The binder covers a largely helical surface of HapK, a REDY-like protein from Actinomycetes, along with parts of the neighboring strands and loops. Hydrophobic side chains share this surface with threonines and with charged residues of both signs.

Target sequence: MQKVYCLYKLKPGVTAEQYIEWSKGVDQAITRQQPCVHQFRVYRFEGRRGGEAPWDVIEDIDVDSWEAWEKCLTTPEMADVVKGFREMADRESAVTVFGSEIV

The binder is a nanobody that starts as: QVQLQESGGGLVQAGGSLRLSCTTSGFTDDGYAISWFRQAPGEEREFVGAIAVANGVTDYADSVEGRFTISRDNAKNTFYLQMNSLKTEDTAVYYCARGRYDPRTAGHEELYDVWGQGTQVTVSS

Predicted structure:
Amino acid sequence: MQKVYCLYKLKPGVTAEQYIEWSKGVDQAITRQQPCVHQFRVYRFEGRRGGEAPWDVIEDIDVDSWEAWEKCLTTPEMADVVKGFREMADRESAVTVFGSEIV
Amino acid sequence: QVQLQESGGGLVQAGGSLRLSCTTSGFTDDGYAISWFRQAPGEEREFVGAIAVANGVTDYADSVEGRFTISRDNAKNTFYLQMNSLKTEDTAVYYCARGRYDPRTAGHEELYDVWGQGTQVTVSS
Repeated sequence: MQKVYCLYKLKPGVTAEQYIEWSKGVDQAITRQQPCVHQFRVYRFEGRRGGEAPWDVIEDIDVDSWEAWEKCLTTPEMADVVKGFREMADRESAVTVFGSEIV
Repeated sequence: QVQLQESGGGLVQAGGSLRLSCTTSGFTDDGYAISWFRQAPGEEREFVGAIAVANGVTDYADSVEGRFTISRDNAKNTFYLQMNSLKTEDTAVYYCARGRYDPRTAGHEELYDVWGQGTQVTVSS
């Protein structure tokens, strides 16, 4: 079991309403059904102490493993998510990190 | 050992077309993509597009969407970049690369572990 975080800004011209509709109807709906995904939560940042937030969104994902997540992203079932992400997110801003819980 | 070699670069007039090839050796299908990057003089390397090896799903930078097409010859370890409606701003050295595919960060060149040597494309006005 590993944690994946994906952080990104919205593409210029994408409104919060457009993003939320896609996030709920496509991204979350499809990604949560993938066998390797145990939890998928998406948060909009509302601010940063002392300035503007460096990202607009964080995706908080519990997966079987990083390798399983990488393969999941290339499956036919995820094609609409991949397409929509390209339309919604500034991929130059995107950061993906992964790791394990400290217990 | 995986190796990549680009070919097909050259001089072309604006509005013209050119097809680049990327020949691969010793690669595996699972979890990898073949991506194209380009670098104009004095600029950082820029993502052009990718093809996921497992399922053929393609991805393109906004600047080339609708003009460039990536495809694969399944009978050979060759990937193509078809460039149509070329503009002078498309002038660059073009590289193919292999990496672990992540469509959320596909343009991040640090995700790619094997790079070709590059081929020059020059678009004249």

Numbering runs sequentially along each chain and follows no antibody scheme. All structures and binding effects described here are computed, not measured.

At the start, CDR3 supplies much of the interface. Its Arg100 lies against target Glu70, Tyr101 against Thr74, and Pro103 against Leu73 and Val82, while Arg104 reaches the target's Asp27 and Glu59. From CDR2 and the framework, the binder's Asp59, Asp62 and Glu65 pair with basic target residues.

The first design makes the change R104H in CDR3 and is predicted to bind worse than the start. Arg104 touches target Cys6 and Phe85 and forms salt bridges with Asp27 and Glu59. With histidine, the binder cannot be placed reliably. A shorter, mostly neutral side chain probably gives up that charge pairing. The start remains the best design so far.

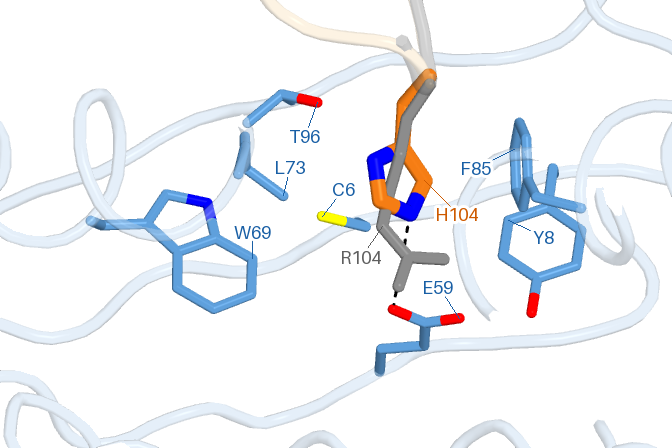
R104H, with the old side chain in gray, the new one in orange, and target residues including Cys6, Glu59 and Phe85 in blue. In every panel, a dashed line is a polar contact in that particular model; some don't hold up in repeat predictions, and the text doesn't count them.

R104W, at the same position, is also disfavored by the calculation. Tryptophan offers a broad ring but no positive charge for target Asp27 and Glu59, which may explain the loss. The model is too uncertain to show its contacts, and Arg104 stays.

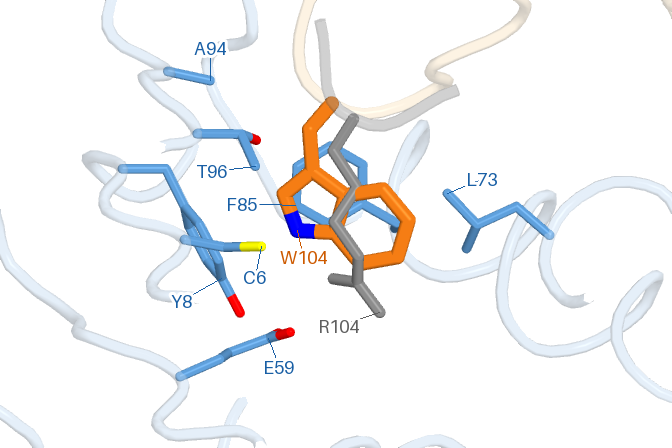
R104W among target residues Cys6, Tyr8, Glu59 and Phe85.

For A52R, in CDR2, the predicted effect is negative. Ala52 has no consistent contact with the target, and the arginine design yields no dependable arrangement, so contacts do not explain the result. There may simply be too little room for a long, charged side chain. The change is dropped.

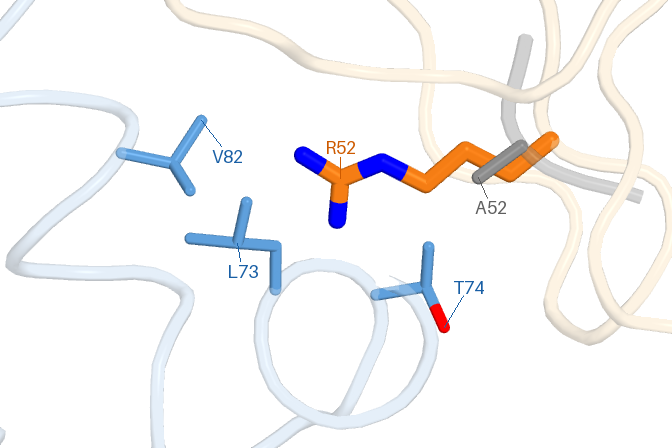
A52R near target Leu73, Thr74 and Val82.

With D59E, also in CDR2, the modelled interaction gets weaker. The binder's Asp59 forms salt bridges with target Arg86 and Arg91, whereas the glutamate version has no well-defined fit. Glutamate keeps the charge and adds a methylene, so the reach of the acid seems to matter. Aspartate is retained.

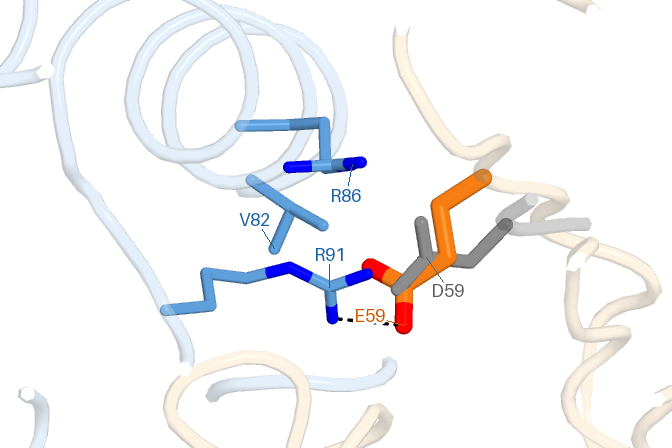
D59E with target Val82, Arg86 and Arg91.

The double change P103F/R104H in CDR3 is predicted to bind better than the start. Pro103 touches target Leu73 and Val82 and makes a backbone hydrogen bond to Arg91. Phe103 loses that bond but contacts Leu73, Met78, Val81, Val82 and Phe85, a hydrophobic pocket well suited to an aromatic ring. His104 lies against target Cys6, Tyr8 and Phe85, with a hydrogen bond to Glu59 in place of arginine's salt bridges. The binder's Asp59 also gains contact with target Val82.

Since R104H alone is disfavored, the comparison points to Phe103 as the source of the gain. It does not tell us whether histidine or arginine is the better neighbor for that phenylalanine. Both changes are carried forward.

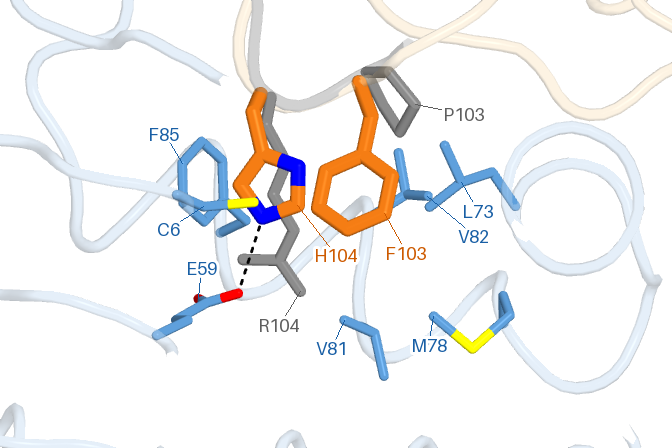
P103F/R104H with target Cys6, Glu59, Leu73, Met78, Val81, Val82 and Phe85.

Y101A, in CDR3, is far inferior by the score to this new best design. Tyr101 rests on target Thr74, and cutting it back to a methyl group leaves no trustworthy model of the complex. The ring probably buries useful surface or supports the loop's shape, so a residue can matter more than its contacts suggest. Tyrosine stays.

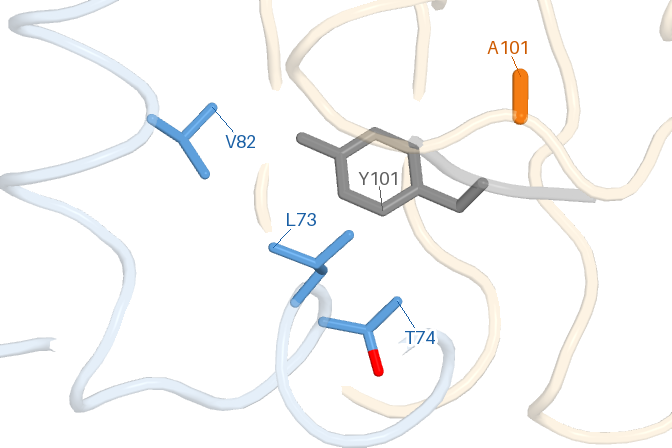
Y101A beside target Leu73, Thr74 and Val82.

Next door, R100N is predicted to bind worse. Asn100 keeps arginine's contact with target Glu70 and adds a hydrogen bond to it. Elsewhere, binder Asn55 gains a hydrogen bond to the backbone of target Thr75 and binder Val57 meets Val82, but binder Asp59 loses its salt bridge with Arg86. That loss, or the removal of a positive charge beside Glu70, may outweigh the additions. The change is not kept.

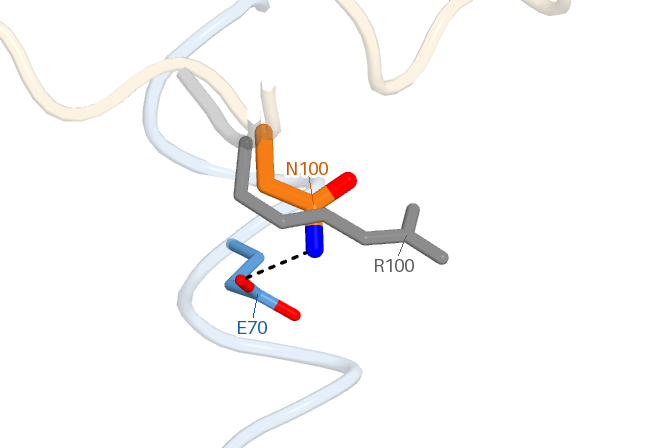
R100N next to target Glu70.

The calculation strongly disfavors F103W. Phe103 sits among target Leu73, Met78, Val81, Val82 and Phe85, but with tryptophan no clear binding arrangement emerges. Both residues are aromatic, so the likely problem is that the larger indole does not fit the pocket. Phenylalanine remains.

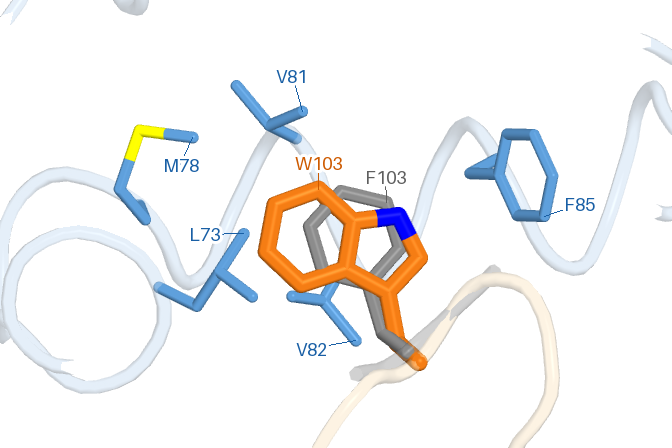
F103W amid target Leu73, Met78, Val81, Val82 and Phe85.

V57L, in CDR2, has a positive predicted effect. Val57 only grazes target Thr74 and Thr75, while leucine settles against Ala79. Its extra length plausibly closes a gap between nonpolar surfaces. In the framework, Asp62 gains a salt bridge with target Arg86, and Glu65 comes to lie against the same arginine. Leu57 joins Phe103 and His104 in the best design so far.

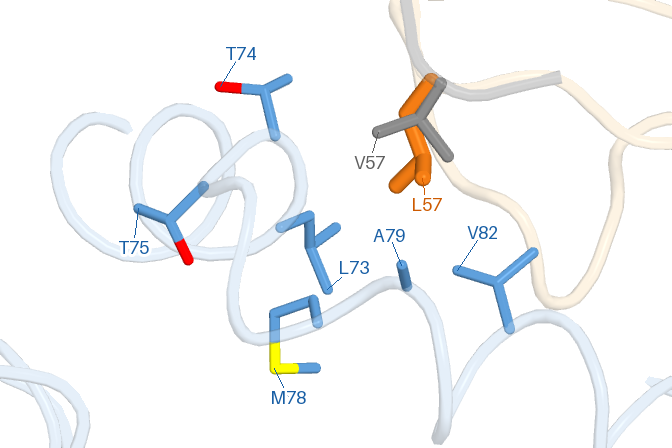
V57L with target Thr74, Thr75, Ala79 and Val82.

With Y101E, the modelled interaction gets much weaker. The ring that lies on target Thr74 gives way to a carboxylate, and the binder's position becomes uncertain. Repulsion from target Glu70 could contribute, but the alanine result suggests that losing the ring is enough. The change is discarded.

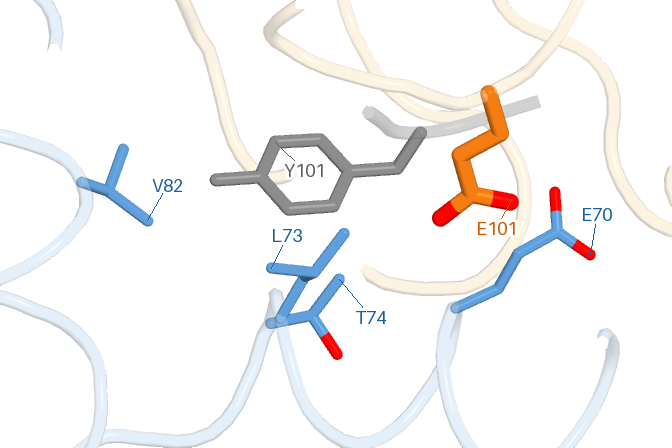
Y101E near target Glu70, Leu73 and Thr74.

H104W is predicted to bind far worse. In the best design so far, His104 contacts target Cys6 and Phe85, and no reliable contacts can be assigned to its replacement. Tryptophan is now disfavored here beside either Pro103 or Phe103, which suggests that its wide, rigid ring fits this site poorly. Histidine is retained.

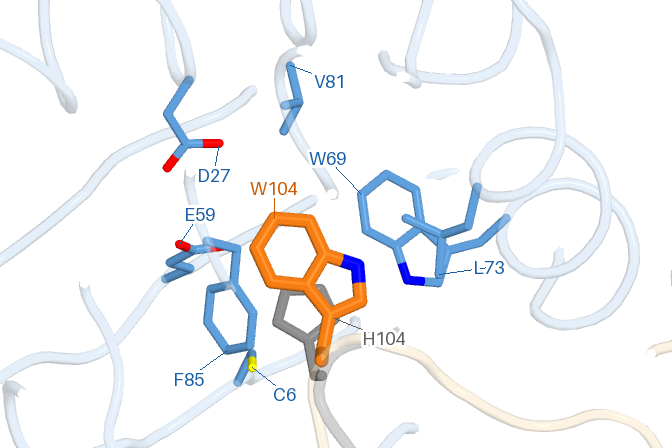
H104W with target Cys6, Asp27, Glu59 and Phe85.

For H104V, the predicted effect is also strongly negative, and the complex is again poorly defined. Valine is short and branched, so it may fail to reach target Cys6 and Phe85, and it offers nothing polar to the nearby Glu59. Excess bulk therefore cannot explain every loss at this position. His104 stays.

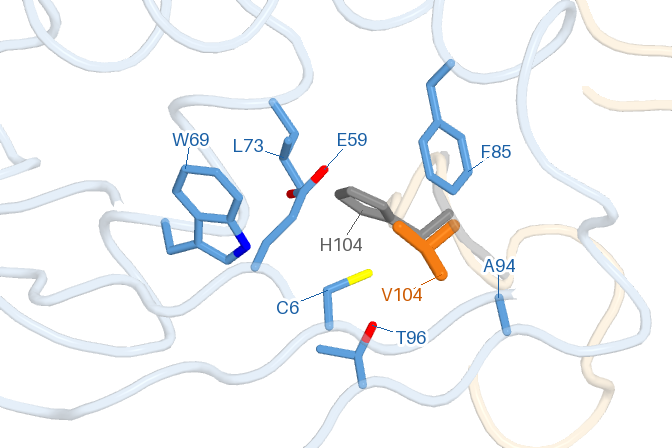
H104V with target Cys6, Glu59, Leu73 and Phe85.

Y101K is heavily disfavored by the calculation. It replaces the ring on target Thr74 with a flexible, positively charged chain, and no convincing complex results. Small, acidic and basic replacements all fare badly, so the common cause is probably the missing tyrosine, which is kept.

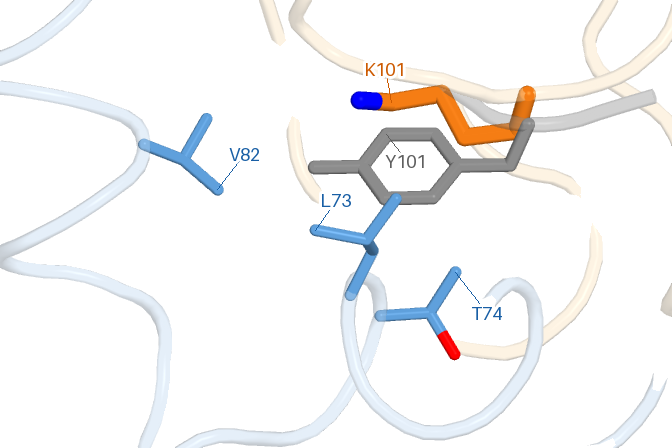
Y101K alongside target Leu73, Thr74 and Val82.

R100K leaves predicted binding about the same. Lysine touches target Glu70 as arginine does, and binder Asn55 picks up a contact with target Thr75. Taken with R100N, this suggests that a long, positive side chain suits the position and that either kind will serve. Arg100 remains in place.

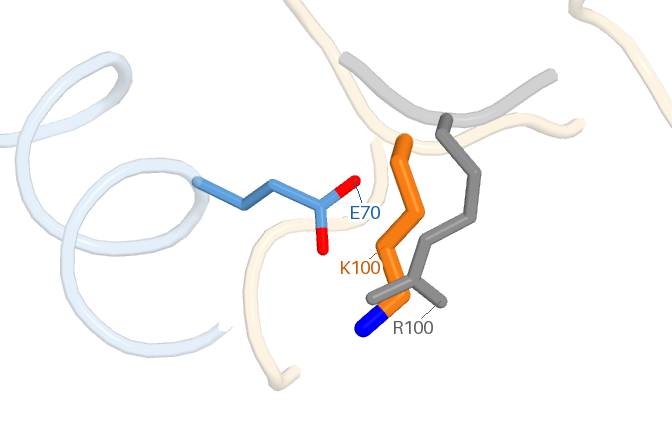
R100K beside target Glu70.

G31L, in CDR1, is superior by the score. Glycine makes no lasting contact with the target, whereas leucine lies against its Glu70 and Lys71. Charged residues have nonpolar methylene groups below their tips, and leucine probably covers some of that surface. The gain comes even though binder Asp62 loses its salt bridge with target Arg86 and Glu65 loses its packing there. Leu31 is carried forward.

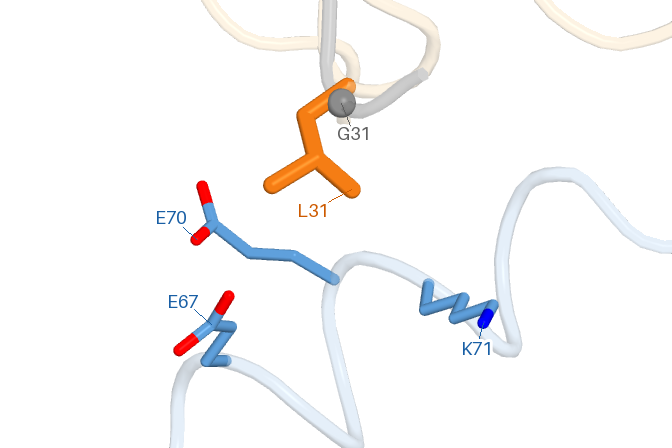
G31L with target Glu67, Glu70 and Lys71.

With G107V, in CDR3, the modelled interaction gets stronger. Gly107 has no regular partner, but valine rests against target Arg91 and Glu92, and binder Asp62 gains a salt bridge with Arg91. In exchange, binder Thr105 loses contact with target Ala94, and His108 loses hydrogen bonds to the backbone of Arg91 and Glu92. The new packing and charge pairing appear to outweigh these losses, and replacing glycine may also stiffen the loop. Val107 enters the best design so far.

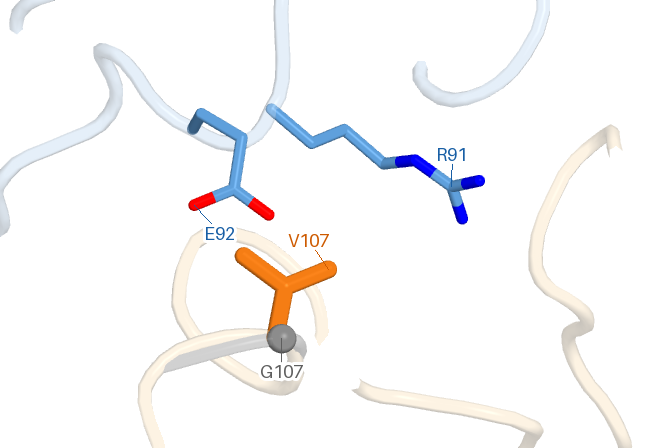
G107V next to target Arg91 and Glu92.

T105A, also in CDR3, is about level by the score. Thr105 touches target Val95, while alanine has no stable contact, and binder Asp102 also loses its contact with target Leu73. These interactions apparently contribute little. The change is not adopted.

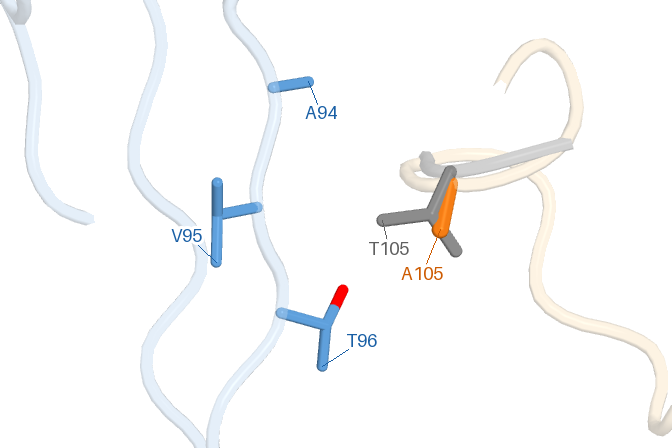
T105A near target Ala94, Val95 and Thr96.

The predicted effect of T105V is likewise neutral. Valine has nearly the shape of threonine, with a methyl in place of the hydroxyl, and it touches target Ala94 as well as Val95. Neither less nor more contact with this stretch of the target seems to matter much, and Thr105 stays.

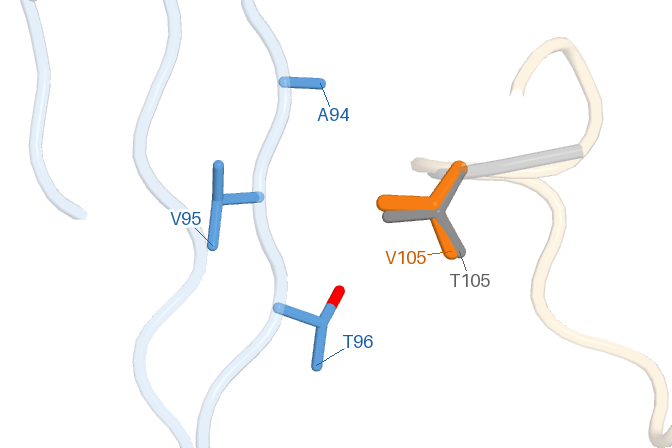
T105V near target Ala94, Val95 and Thr96.

The best design overall is G31L/V57L/P103F/R104H/G107V. It is predicted to bind far better than the start, and its interface is modelled with confidence.

Final sequence: QVQLQESGGGLVQAGGSLRLSCTTSGFTDDLYAISWFRQAPGEEREFVGAIAVANGLTDYADSVEGRFTISRDNAKNTFYLQMNSLKTEDTAVYYCARGRYDFHTAVHEELYDVWGQGTQVTVSS

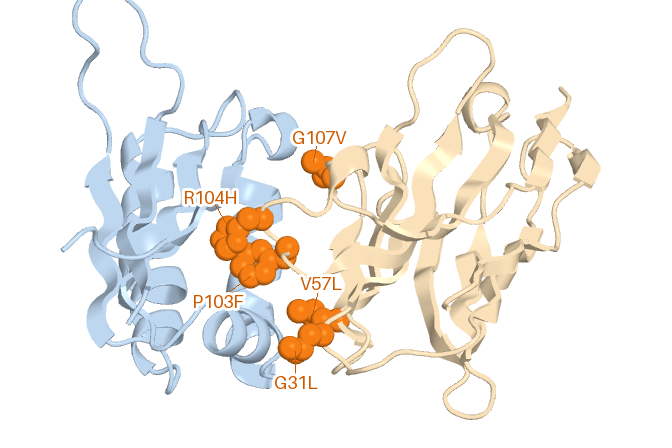
The whole final complex, with the target in pale blue, the binder in pale orange, and the side chains that differ from the start as orange spheres.

Against this target, the predictions favor an interface centered on CDR3. Binder position 103 calls for phenylalanine, sized for the pocket formed by target Leu73, Met78, Val81, Val82 and Phe85. Position 101 favors tyrosine over target Leu73 and Thr74. Position 104 seems to need a side chain that can both lie against target Cys6 and Phe85 and offer a polar group, as histidine does beside Phe103 and arginine does beside Pro103.

Around this center, the calculation favors aliphatic side chains where the starting binder makes little contact: Leu31 against target Glu70 and Lys71, Leu57 against Ala79, and Val107 against Arg91 and Glu92. It also favors matched charges, with arginine or lysine at binder position 100 facing target Glu70, and aspartate at 59 facing Arg86 and Arg91. Binder position 105 tolerates alanine, threonine or valine.

The binder changes to avoid, by these predictions, are tryptophan at 103 or 104, valine at 104, small or charged residues at 101, asparagine at 100, arginine at 52, and the longer glutamate at 59.